The target is an ArsR family transcriptional regulator from a Candidatus Woesearchaeota archaeon.

Target sequence: MLQTRRKEIMGILEKQEMTLKQLAEHFAITPKEISEDLKHISQTIKAGHKKLVQRWAVCNSCGFVFKERKRLSRPTKCPECRSEDISEQKFSIQ

Starting minibinder sequence: GNNSALNAKRDYIMYQRMGPRVRKVQRALFRLALRLAERGASLEEIERELLRAGREYRREERLSEEQAEEAVELAFRLIKLYLEPQVVQ

All structures and effects on binding described here are computed predictions rather than measurements.

The first variant carries L34S, in helix 2 of the binder, where the leucine rests against the target's V58. The substitution is predicted to impair binding severely, and the starting sequence remains the working design. The variant cannot be placed on the target with any confidence, so its contacts are unknown. A small, polar serine probably cannot supply the nonpolar bulk that leucine brings to this position.

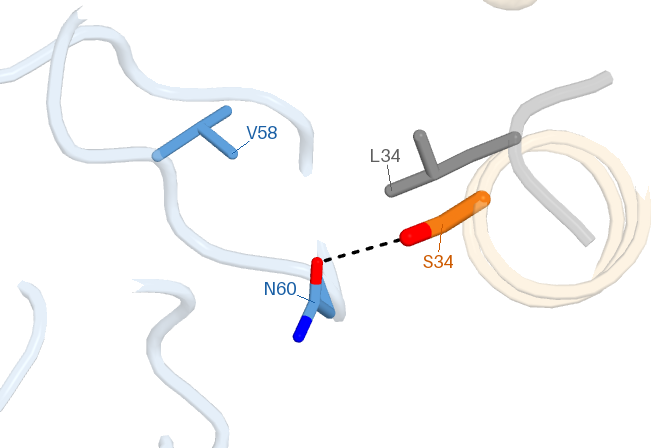
L34S beside target V58 and N60, with the old side chain in gray, the new one in orange and the target's residues in blue. Only one of the repeated predictions is pictured each time, with dashes for its possible hydrogen bonds; the discussion ignores those that don't recur across predictions.

Y15Q replaces a tyrosine in helix 1 that only grazes the target's E80. Computed binding is essentially unchanged, and the tyrosine stays. The glutamine makes no persistent contact with the target, which suggests that so marginal an interaction contributes little in this pose.

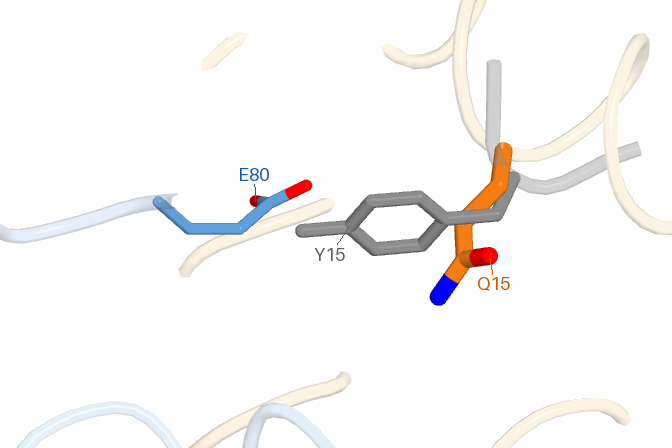
Y15Q shown with target E80.

In helix 2, R27N removes an arginine that lies against target C62 and E80 and forms a salt bridge with the latter. The variant is predicted to bind more tightly and becomes the working design. The asparagine sits against target G63 and F64, while the binder's F30 trades its contact with G63 for one with V58. A shorter side chain may let the helix settle more comfortably against this target loop, enough to outweigh the lost salt bridge.

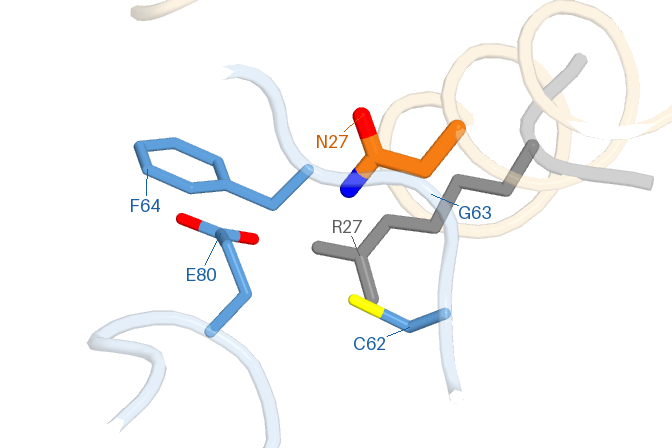
R27N among target C62, G63, F64 and E80.

One turn earlier in the same helix, R23Q replaces another arginine that forms a salt bridge with target E80. Computed binding goes down sharply, so the arginine is retained. The neutral glutamine finds no lasting partner on the target. With the arginine at position 27 already gone, R23 may be the main positive charge left to complement E80.

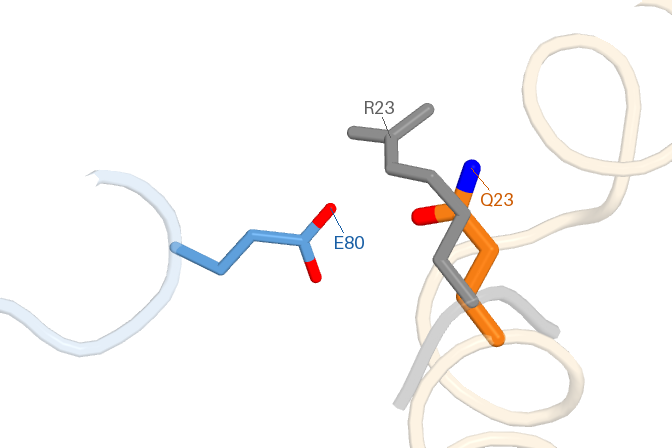
R23Q shown with target E80.

L81Y alters a leucine in helix 4 that leans on the target's W56. The result is a predicted loss, and the variant is set aside. The tyrosine still touches W56, so the contacts do not explain the difference. Its larger, more rigid side chain may simply fit less well.

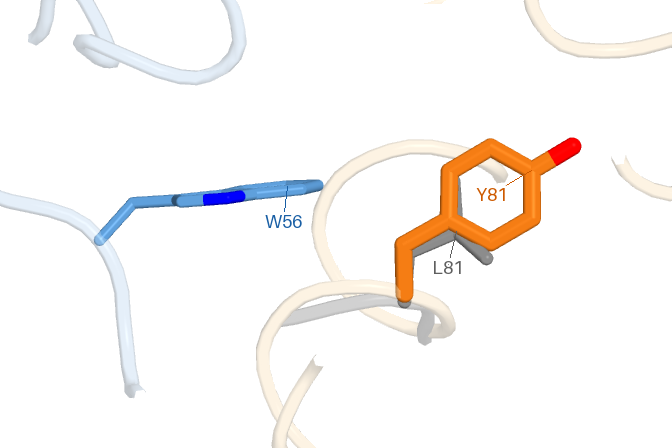
L81Y next to target W56.

Also in helix 4, L78R puts a charged residue in place of a leucine that contacts target V65. This is predicted to boost binding, and the substitution joins N27 in the working design. The arginine forms a salt bridge with target E80, hydrogen-bonds to the backbone of C62 and lies against G63. The whole pose shifts as well. Binder Y15 now touches target C62, binder Q26 hydrogen-bonds to the backbone of that cysteine, and N27 reaches target S61. In exchange, N27 leaves G63, F30 leaves V65, and Y82 loses its backbone hydrogen bond to target R55. Arginine probably suits the site because it is long enough to serve both an acidic side chain and an exposed backbone, although the rearrangement may account for part of the predicted gain.

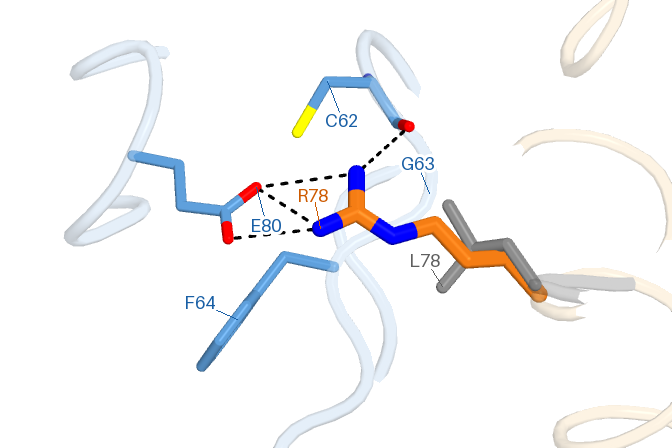
L78R with target C62, G63, F64 and E80, the old binder being superimposed on the new pose.

Q86N shortens a glutamine in the binder's C-terminal tail, which makes a backbone-to-backbone hydrogen bond with target Q54 and rests against W56. Predicted binding stays about level, and the working design keeps its glutamine. Asparagine preserves both interactions, as is reasonable when the hydrogen bond does not involve the side chain.

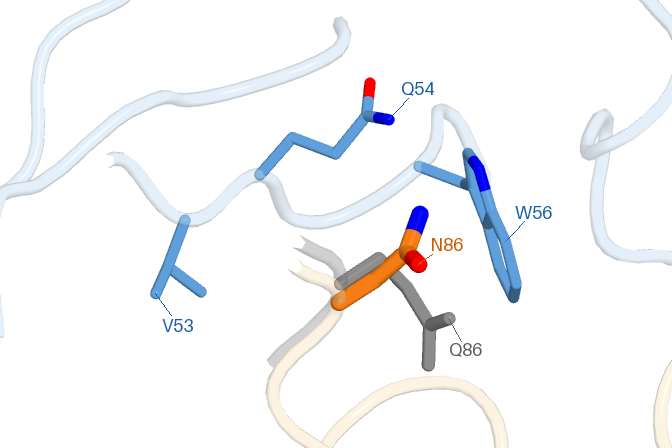
Q86N alongside target V53, Q54 and W56.

F30L changes the helix 2 phenylalanine, whose ring now spans target V58, N60, C62 and G63. A large predicted loss follows, and the substitution is dropped. Leucine holds on to C62 and G63 but does not reach V58 or N60, and the binder's L34 also loses touch with N60. A new salt bridge between binder E38 and target K90 does not compensate. Hydrophobicity alone seems insufficient here, and the particular breadth and shape of phenylalanine probably matter.

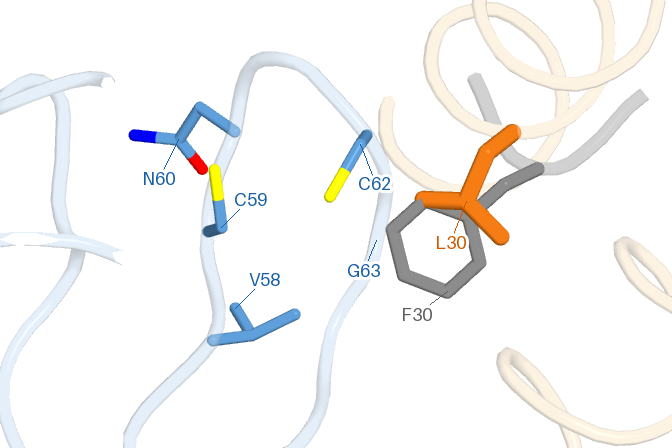
F30L against target V58, C59, N60, C62 and G63.

Q26M, in helix 2, replaces the glutamine that hydrogen-bonds to the backbone of target C62. The variant is predicted to bind more weakly and is not carried forward. Methionine is of similar length and still lies against C62, but it has no amide with which to make the hydrogen bond. Nonpolar contact appears to be a poor exchange for that interaction.

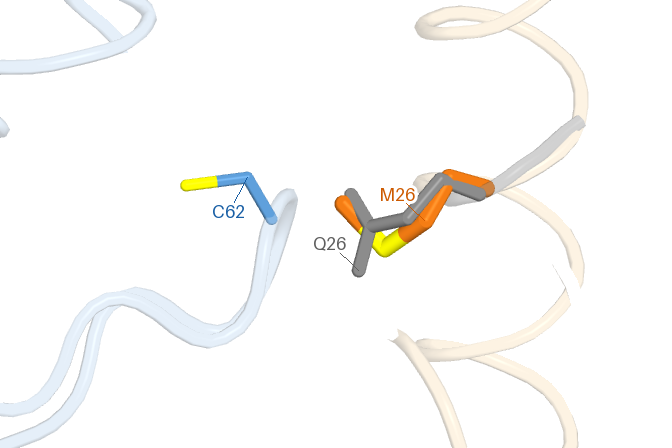
Q26M shown with target C62.

N27H returns to position 27, where the asparagine now touches target S61 and C62. Computed binding goes up, and histidine enters the working design alongside R78. It keeps both contacts and extends to target C81, while the binder's R31 gains a contact with S61. The imidazole ring probably covers more of this serine- and cysteine-lined surface than asparagine does, while remaining much more compact than the original arginine.

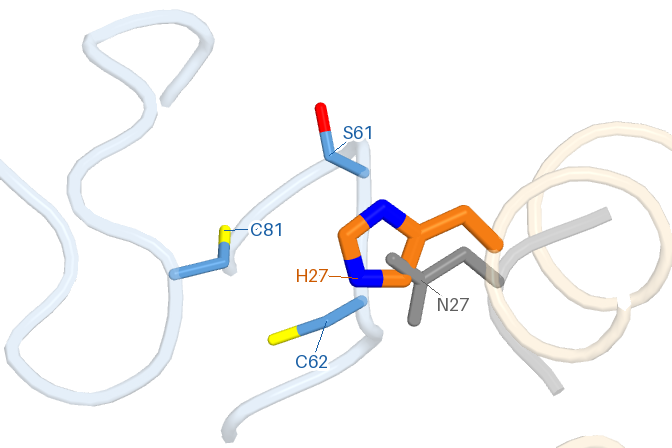
N27H with target S61, C62 and C81.

L34T exchanges the helix 2 leucine, which in the current pose contacts target N60, for threonine. The substitution is predicted to diminish binding, so leucine remains. Threonine makes no sustained contact with the target, although binder R78 picks up one with target F64. Taken with the serine variant, this suggests that short, hydroxyl-bearing side chains lack the reach and nonpolar surface that position 34 needs.

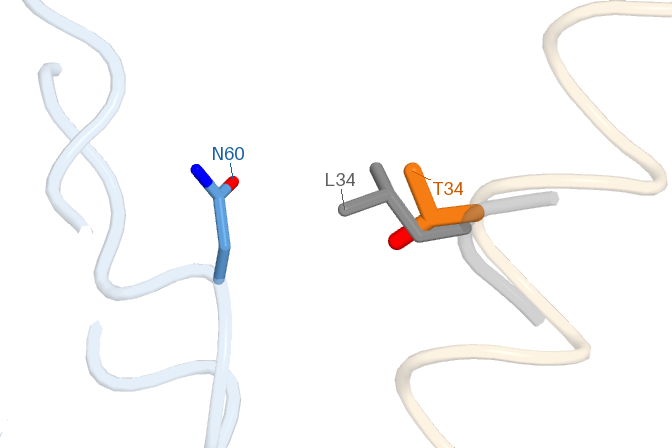
L34T beside target N60.

F30Y adds a hydroxyl group to the ring that covers target V58, N60, C62 and G63. The variant shows a predicted loss and is not adopted. Tyrosine retains N60, C62 and G63 but, like leucine, gives up V58, while in the tail binder P85 gains a contact with target Q94. Aromaticity is apparently not enough either, perhaps because the hydroxyl keeps the ring from seating against the nonpolar valine.

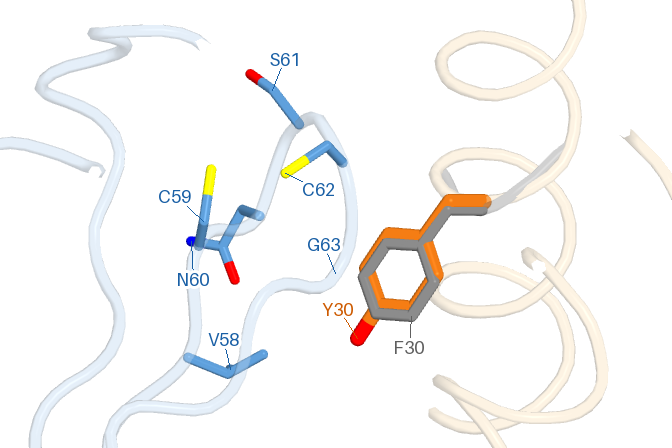
F30Y against the target segment from V58 to G63.

Q86R introduces a long, charged side chain at the tail position that pairs with the backbone of target Q54 and touches W56. There is no appreciable change in computed binding, and the working design is left as it is. Arginine keeps both interactions, and a backbone hydrogen bond appears far away between binder S4 and target K67. The similar behavior of glutamine, asparagine and arginine implies that position 86 acts mainly through its backbone.

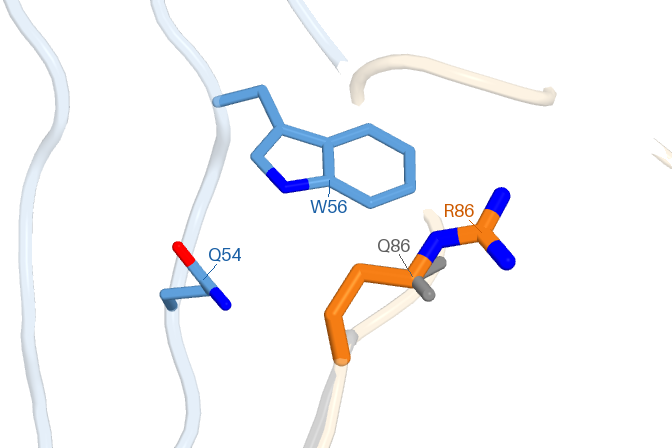
Q86R alongside target Q54 and W56.

With F30N, a small polar residue takes the place of the phenylalanine lying across target V58, N60, C62 and G63. Computed binding goes down steeply, and phenylalanine is kept. The asparagine touches C62 and G63 and hydrogen-bonds to the C62 backbone, but it loses V58 and N60. Elsewhere, binder Y12 parts from target E80, Y15 parts from C62, and Q26 loses its own hydrogen bond to C62. New interactions of binder R31, L34 and L81, with target S61, V58 and K67 respectively, do not make up the difference. Every replacement tried at position 30 loses its contact with V58, which suggests that phenylalanine is valuable for bridging that valine and the C62–G63 turn.

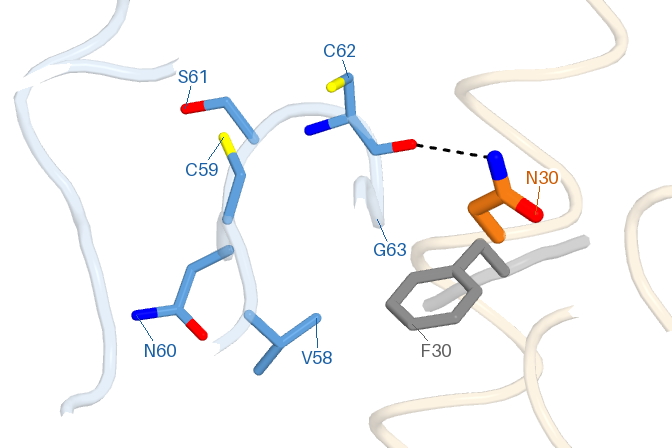
F30N against the target segment from V58 to G63.

Q26I puts a branched, nonpolar residue where glutamine hydrogen-bonds to the backbone of target C62. It is predicted to impair binding and is discarded. Isoleucine merely brushes C62, and a distant new contact between binder P85 and target Q94 does not offset the change. As with methionine, the likely cause is the missing hydrogen bond.

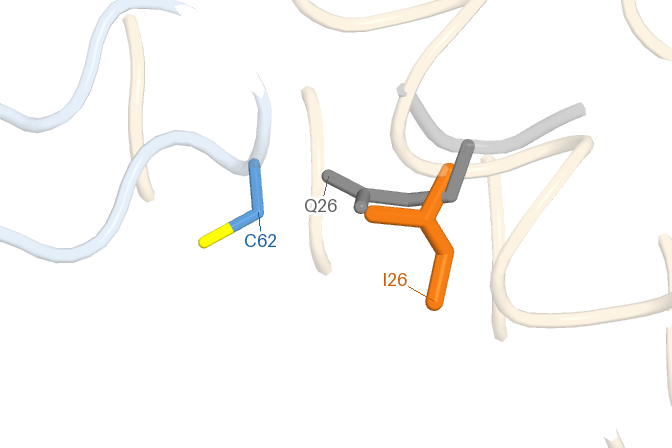
Q26I shown with target C62.

In helix 1, Y12H replaces a tyrosine that lies against target E80. The variant is predicted to bind about as well as the working design, which keeps its tyrosine. Histidine forms a hydrogen bond with E80 in place of the packing contact, and the two kinds of interaction seem to be of similar worth here.

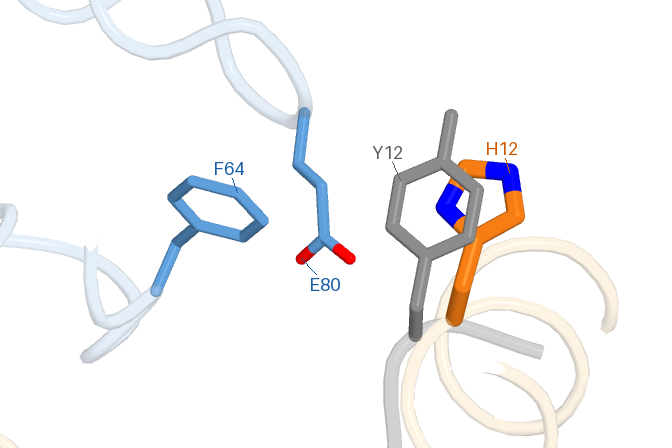
Y12H near target F64 and E80.

G1Q adds a side chain at the binder's N-terminus, where glycine has no regular contact with the target. Computed binding holds steady, and the substitution is not taken up. The glutamine likewise stays clear of the target, which probably explains the indifference. Binder R78 gains a contact with target F64, to no evident effect.

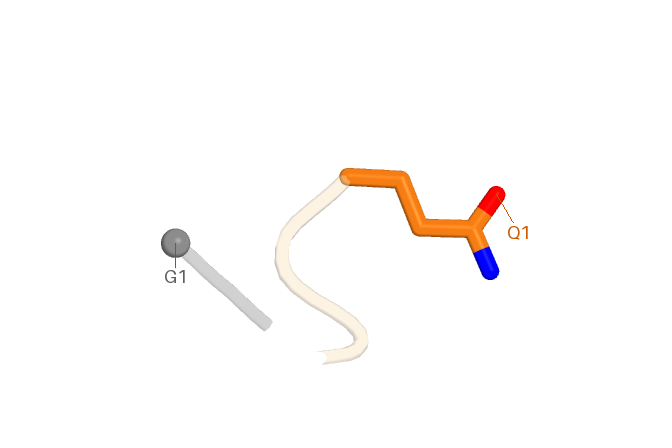
G1Q with the old binder superimposed on the new pose and no target residue near enough to be drawn.

V88I enlarges a tail valine that nestles among target L52, V53, Q54 and F91, pairs with the backbone of L52 and makes a backbone hydrogen bond to S42. The predicted effect is neutral, so valine stays. Isoleucine preserves the packing and the pairing with L52 but loses the bond to S42, while binder R78 again touches target F64. The site appears to have room for an extra methylene group without rewarding it.

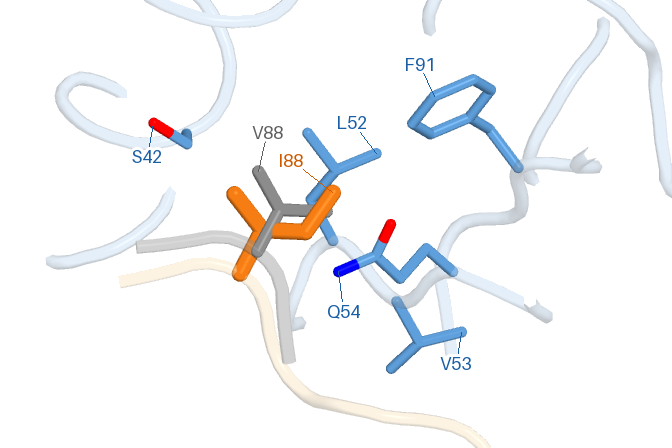
V88I among target S42, L52, V53, Q54 and F91.

The best design overall is the one reached with N27H, which differs from the starting sequence by R27H and L78R. It is predicted to bind far more tightly than the starting design, and its interface is modelled with confidence.

Final sequence: GNNSALNAKRDYIMYQRMGPRVRKVQHALFRLALRLAERGASLEEIERELLRAGREYRREERLSEEQAEEAVELAFRRIKLYLEPQVVQ

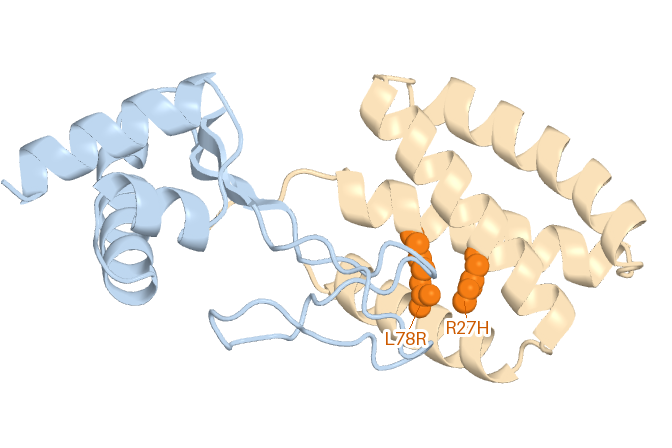
The final complex, with the target in pale blue, the binder in pale orange and the side chains introduced by R27H and L78R as orange spheres.

The predictions favor a binder that engages the target's V58–G63 loop and nearby E80 with a mixture of close packing and polar interactions. The packing comes from phenylalanine at binder position 30 and leucine at 34, with a compact histidine at 27 covering target S61, C62 and C81. The polar interactions come from glutamine at 26 and arginine at 78, both of which hydrogen-bond to the backbone of target C62, the arginine also pairing with E80. Arginine is favored at 23 as well, although it was tested only before the pose shifted and is not among the final contacts. Binder R31, never varied, adds a hydrogen bond to target S61 and a salt bridge with D85.

A second region of contact runs from the end of helix 4 into the tail, where binder Y82, P85 and V87, also untested, lie along the target strand from K51 to R55. Positions 86 and 88 pair with that strand through their backbones. The former tolerates the polar side chains tried, and the latter accepts valine or isoleucine. The substitutions tried at 1, 12 and 15 make little predicted difference. The models disfavor leucine, tyrosine or asparagine at 30, small polar residues at 34, nonpolar residues at 26, glutamine at 23 and tyrosine in place of leucine at 81.